Student: The target is the ATP synthase epsilon chain from Brucella abortus: MAQAFQFELVSPERLLLSAQVTEVVIPGSEGYLTALAGHSPLMTTIMPGVVSVKLADGKTDSYVVFGGFADITPQGCTVLAESATHVDDIDPADIQHRIDHARKVLEDASSNEHRTKAEIFLHQLMTLQGAILPA

The starting minibinder is: SKELSRERDEKEKALKIMGEKIPRLEANIEENAERYSEAVYEGNTAEAARLSSILSIARPELPRMKALAAQ

Folding the sequences together gives this model.
Amino acid sequence: MAQAFQFELVSPERLLLSAQVTEVVIPGSEGYLTALAGHSPLMTTIMPGVVSVKLADGKTDSYVVFGGFADITPQGCTVLAESATHVDDIDPADIQHRIDHARKVLEDASSNEHRTKAEIFLHQLMTLQGAILPA
Amino acid sequence: SKELSRERDEKEKALKIMGEKIPRLEANIEENAERYSEAVYEGNTAEAARLSSILSIARPELPRMKALAAQ
């Protein structure tokens, strides 16, 4: 029996989703994580990837994100995305352009901290590209 | 028009939600920085490395989110 909780996906342009869900899968800084009702408080940076939800009616929905953060509490989850696009609307060329830019950022990294972020970011973009490429 | 007014209202609501969450992001980064310092002091090298990685990703995100929320 899955318990529902409130989920919000927000970008600077609009509130993309506000719904009762039973599960949220989020591309966090330490990897993908799953939030269920009553999840302990957790905050993470959003890496490039797919935010997936199971709606209370059992249907699933998915959005591609390229940065931001998630605020998970026992009462609900809010994803603040720098940009977010429904998976049906994503342009593979945009992902390639983001990969190309991320490679330049990695090449120009000036510290071990900047290099670590750039490597993780690039890796997640490449993984995302592989996940959404047409068959 | 109604379409443009609706889009403006949605954007304003989104930016407000983002702005309300900024203090929580700031507090989390500060908490992790304190935990990092504690891990270093205690010689917990695995935890210090984990927190260093988390902070290296989160610290650049804060000013970016602030700029987006301030639109």

All structures and binding outcomes here are computed, not measured.

The first swap is E61H. In binder helix 2, E61 touches target T45, G68 and E82 and hydrogen-bonds to G68's backbone. How does recognition change?

Tutor: Predicted recognition worsens greatly. H61 hydrogen-bonds to target E82 but loses the G68 bond, and several hydrophobic contacts disappear elsewhere. The ring may fit poorly here. The starting design remains the parent sequence, our best so far.

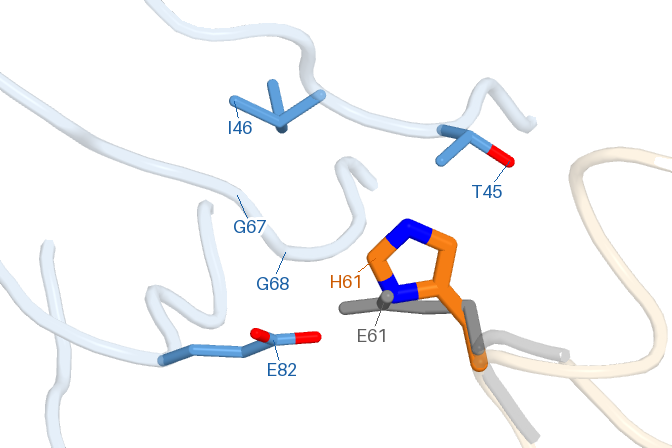
E61H, with the old side chain gray, the new one orange and target residues, including T45, G68 and E82, blue. These views use one predicted model apiece and draw its polar contacts as dashes; only those that persist from model to model count as bonds in the text.

Student: Binder K21, in helix 1, lies against target F69, T78 and L80 and salt-bridges to D71; binder S5 and G43 make no lasting contact. Is binding diminished with S5L, K21E and G43N?

Tutor: Yes, predicted binding falls. E21 hydrogen-bonds to target T78 but puts a negative charge beside D71. Repulsion is a likely cause, though the swaps are not separated.

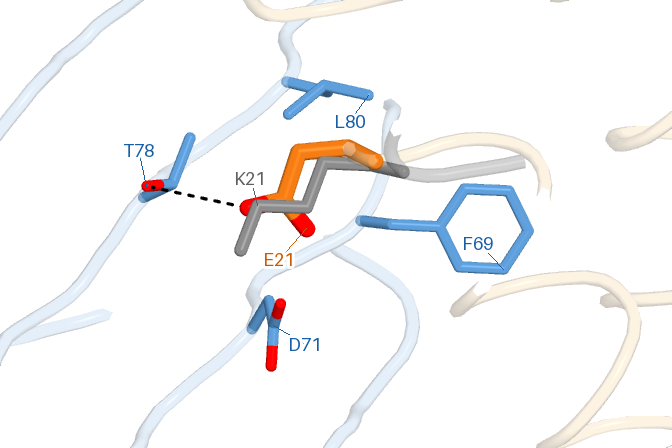
K21E with target F69, D71, T78 and L80.

Student: Could K13F, where helix 1 touches target L15, cost the binder some grip?

Tutor: No, the modelled grip stays about as before. F13 also rests on L15, suggesting that lysine's hydrocarbon stem already serves well enough.

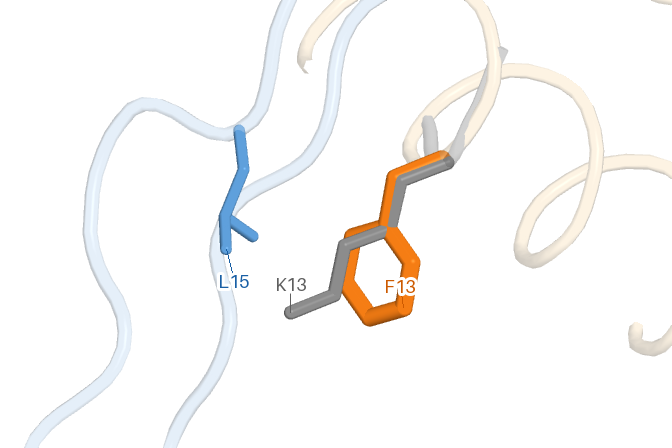
K13F with target L15.

Student: How does E61N, replacing the glutamate bonded to target G68, alter recognition?

Tutor: Predicted recognition is essentially unchanged. N61 keeps that bond but loses the packing on target T45 and E82. Removing a negative charge beside E82 may offset the loss.

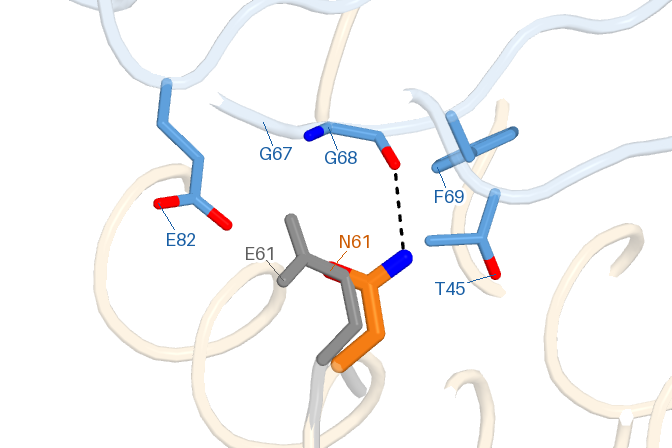
E61N with target T45, G68 and E82.

Student: Binder N28 touches target M43, binder I57 touches target S29 and T45, and E61 faces target E82. Is binding diminished in the N28H, I57D, E61R mutant?

Tutor: No, it is predicted to be undiminished. H28 still meets M43, while D57 and R61 form salt bridges with target K117 and E82, respectively. These may compensate for packing lost elsewhere.

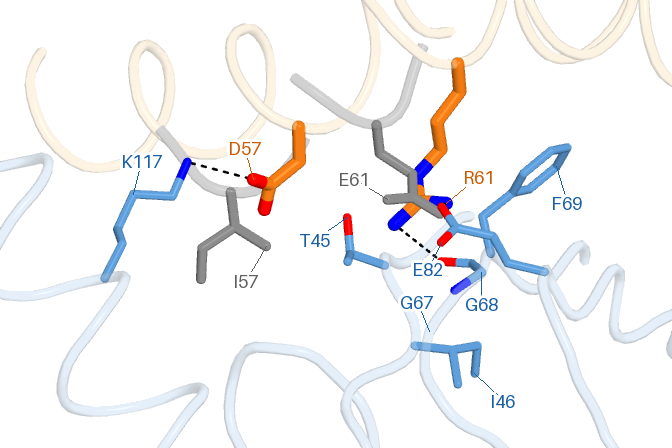
E61R and I57D with target T45, G68, F69, E82 and K117.

Student: Near the end of helix 2, L68 rests against target P12 and E82. Could L68T loosen the grip?

Tutor: Yes, the computed grip loosens sharply. T68 retains only P12, and binder M18, I54 and E61 each lose a contact. A short, polar side chain probably cannot fill leucine's space.

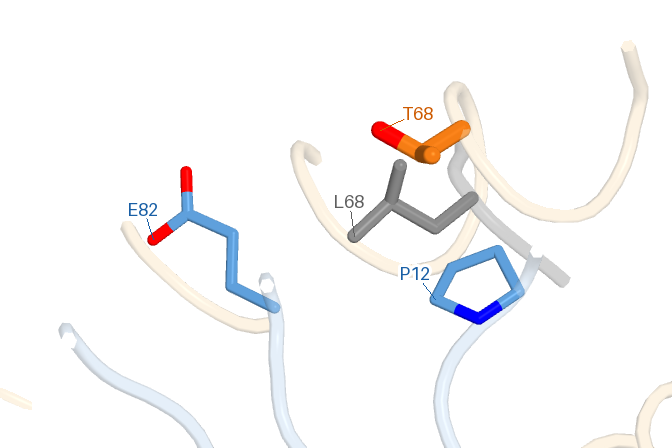
L68T with target P12 and E82.

Student: In helix 1, I17 sits on target V10. How does I17N affect recognition?

Tutor: It worsens in the prediction. N17 still touches V10, but binder K21 loses its salt bridge to target D71. A polar amide is probably a poor partner for valine.

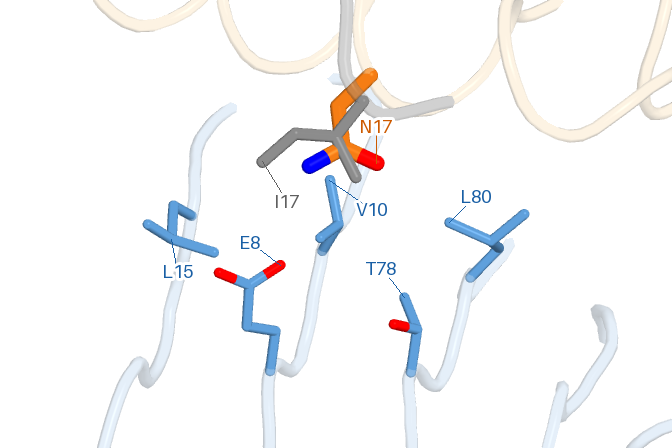
I17N with target V10, L15 and L80.

Student: Does E61K, reversing the charge beside target E82, diminish binding?

Tutor: No, expected binding is about the same. K61 salt-bridges to E82 and touches target F69, but contacts with target L80 and E30 are lost elsewhere, perhaps cancelling the benefit.

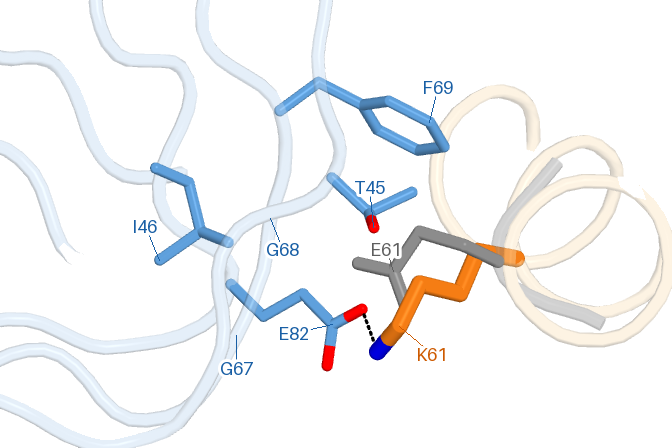
E61K with target G68, F69 and E82.

Student: Binder K13 touches target L15, A14 touches target R14, and I57 meets target S29 and T45. Could K13I, A14S and I57S cost some grip?

Tutor: No, the predicted grip holds. I13 only grazes L15, S14 hydrogen-bonds to the target backbone at S11 and R14, and S57 bonds to target K117. These gains may balance lost contacts with target E30. The parent sequence is still the starting design.

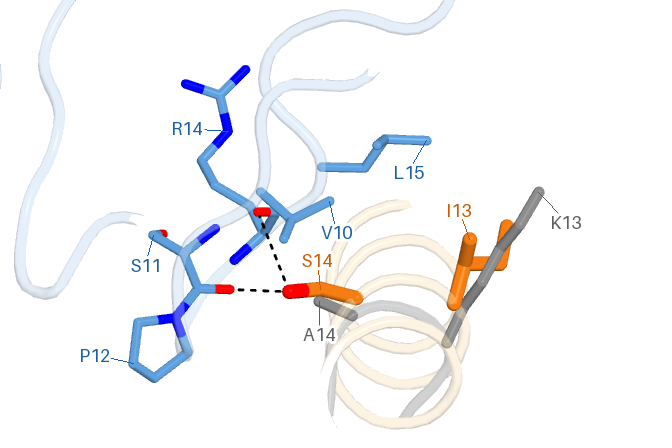
A14S and K13I with target S11, R14 and L15.

Student: In helix 1, L25 lies against target M43 and F69. How does L25F alter recognition?

Tutor: Predicted recognition improves slightly. F25 keeps both partners, while binder I22 now reaches F69 and binder M65 reaches target G68. The larger ring plausibly fills this hydrophobic patch better. L25F joins the parent sequence.

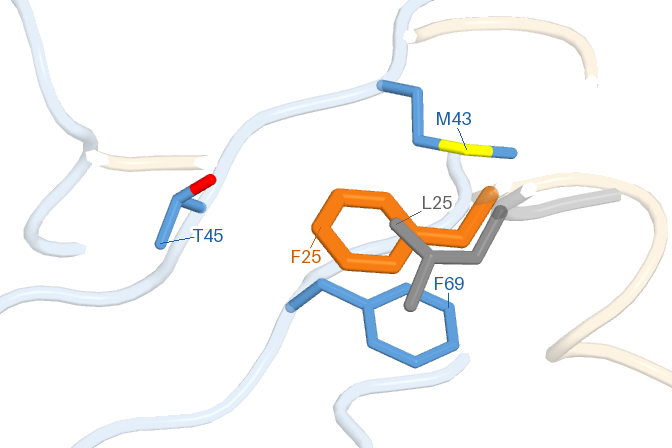
L25F with target M43, T45 and F69.

Student: In helix 2, I57 now touches target S29, T45 and I120. Is binding diminished by I57E?

Tutor: Yes, modelled binding weakens. E57 keeps only S29, and binder R50 loses its salt bridge to target E30. Lost packing may matter more than charge alone, since aspartate here is tolerated alongside other swaps.

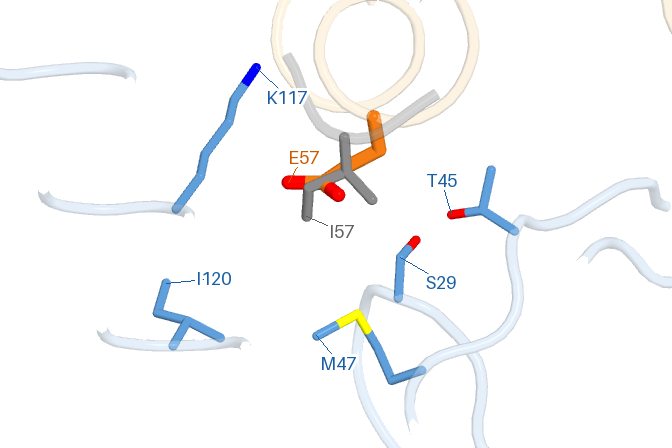
I57E with target S29, T45 and I120.

Student: Binder E10 grazes target R14 and L15, and A58 grazes target T45. E61, still bonded to target G68, now also salt-bridges to target K117. Could E10L, A58Q and E61V loosen the grip?

Tutor: No, the computed grip is much the same. L10 rests on R14 and makes a backbone hydrogen bond with L15, Q58 stays marginal, and V61 touches G68. E61's polar bonds seem dispensable, at least in this combination. None of these swaps is kept.

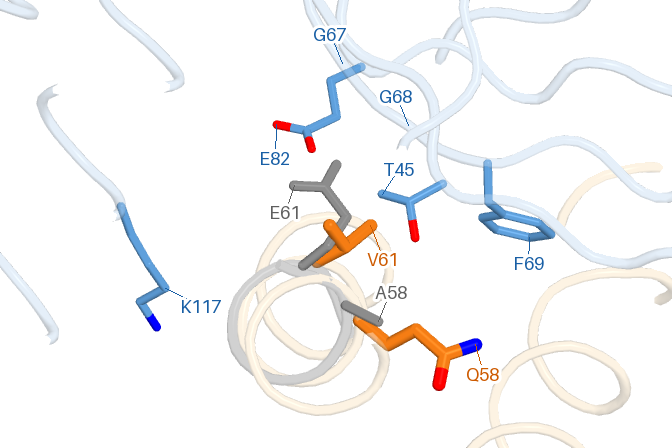
E61V and A58Q with target T45, G68, E82 and K117.

Student: In helix 1, R24 touches target M43 and salt-bridges to D71. What does R24F do to recognition?

Tutor: Predicted recognition worsens. F24 finds no stable partner, the binder shifts, and its K21 also loses the bridge to D71. Positive charge here probably helps position the helix.

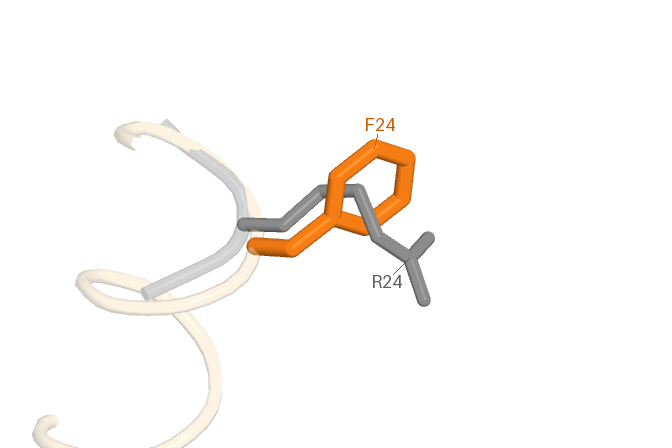
R24F, with the old binder overlaid on the new pose and no target residue close enough to draw.

Student: Is binding diminished when I57F replaces the isoleucine against target S29, T45 and I120?

Tutor: No, it is predicted to be enhanced. F57 keeps those partners and adds target M47 and K117, while binder S56 gains a backbone hydrogen bond to K117. The ring appears to span a surface that isoleucine only partly covers. I57F joins L25F in the parent sequence.

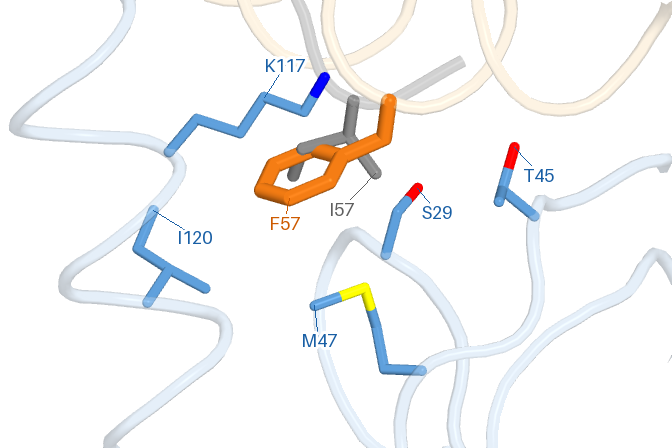
I57F with target S29, T45, M47, K117 and I120.

Student: Binder R24 pairs with target D71, F57 covers that surface, and M65 in helix 2 touches target G68, F69, L80 and E82. Could R24Y, F57S and M65Y cost some grip?

Tutor: Yes, the modelled grip loosens greatly, and the binder shifts. Y24 hardly reaches D71, S57 keeps only target T45, and Y65 bonds to E82's backbone but loses G68 and L80. Losing a salt bridge and packing together probably explains it, though no single swap can be blamed.

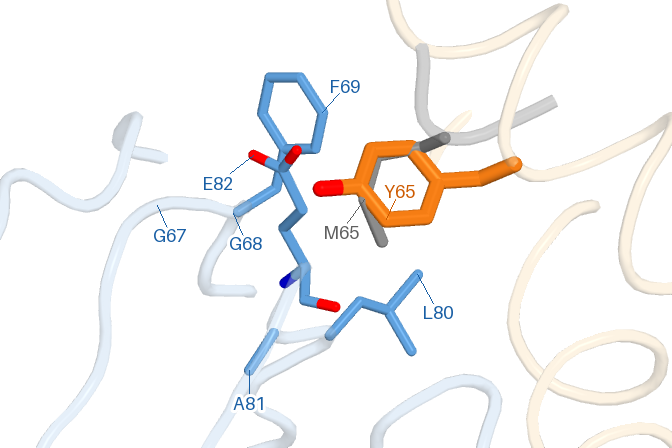
M65Y with target G68, F69, L80 and E82.

Student: Binder E31, E34 and E38, further along helix 1, have no lasting target contacts. How do E31R, E34K and E38R alter recognition?

Tutor: Predicted recognition improves slightly. The new residues make no lasting contacts either, so the contacts do not explain the gain. All three swaps enter the parent sequence.

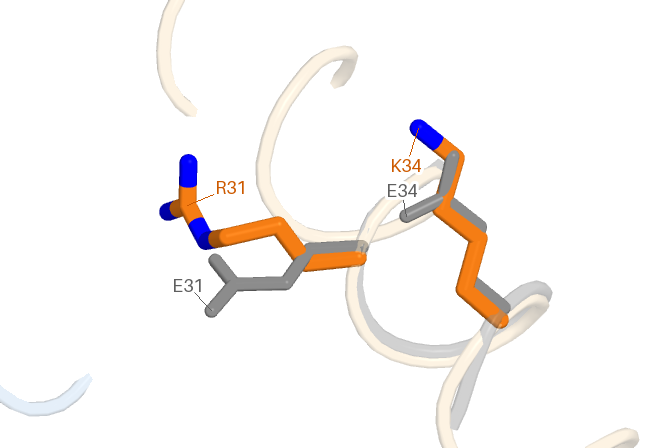
E31R and E34K, with no target residue close enough to draw.

Student: In helix 1, K11 touches target E13, M18 lies on target V10, P12 and L80, and F25 on target M43 and F69. Is binding diminished in the K11R, M18N, F25K mutant?

Tutor: Yes, predicted binding is greatly diminished. The binder cannot be placed reliably, so its new contacts are unknown. Making two hydrophobic interface residues polar is a plausible cause, though their effects cannot be separated.

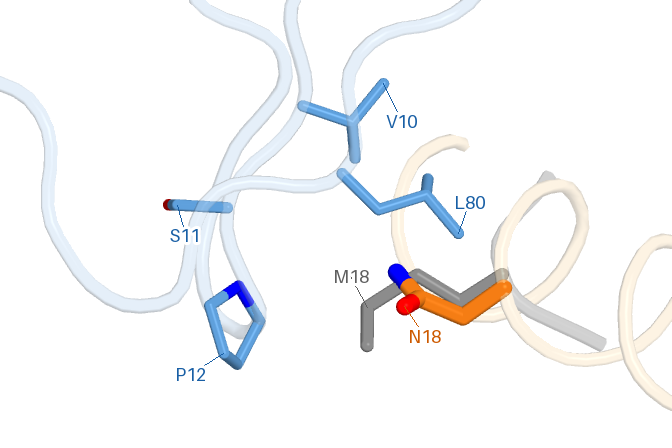
M18N with target V10, P12 and L80.

Student: Binder K11 and A14 touch target E13 and R14, respectively, while M65 meets target G68, F69, L80 and E82. Could K11L, A14L and M65H weaken the grip?

Tutor: Yes, the expected grip is far weaker. L11 loses contact, L14 touches target V10, E13 and R14, and H65 keeps only F69 and L80. Binder M18 also leaves target P12 and L80. Extra bulk at 14 or polarity at 65 may disturb the fit.

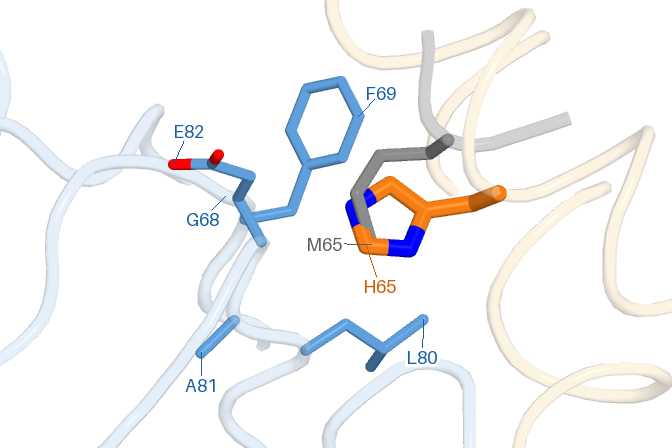
M65H with target G68, F69, L80 and E82.

Student: Which design is best overall?

Tutor: The one carrying L25F, E31R, E34K, E38R and I57F. It is predicted to bind far better than the start, with a confidently modelled interface.

Its sequence is: SKELSRERDEKEKALKIMGEKIPRFEANIERNAKRYSRAVYEGNTAEAARLSSILSFARPELPRMKALAAQ

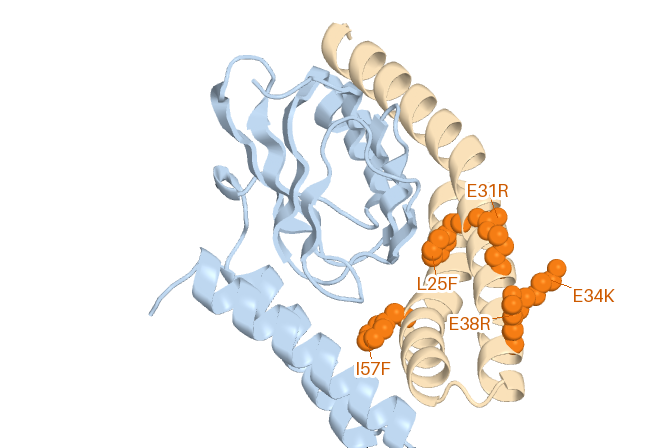
The final complex, with the target pale blue, the binder pale orange and side chains that differ from the start as orange spheres.

Student: What does this target want from a binder?

Tutor: The predictions favor hydrophobic packing from both helices. Binder I17, M18, M65 and L68 cover target V10, P12, F69 and L80. Phenylalanine helps slightly at binder position 25, against target M43 and F69, and more clearly at 57, where it reaches target M47, K117 and I120.

They also favor positive side chains at binder 21 and 24, facing target D71. Binder R50 and R64 pair with target E30 and E82, though no swap tests them. Position 61 tolerates varied chemistry, and 13 accepts phenylalanine without benefit.

The single swaps argue against asparagine at 17, phenylalanine at 24, glutamate at 57, histidine at 61 and threonine at 68. Less directly, the combined mutants caution against negative charge at 21, polar residues at 18 and 25, bulk at 14 and polar rings at 65. New hydrogen bonds or salt bridges bring no predicted gain when hydrophobic packing is lost along the way.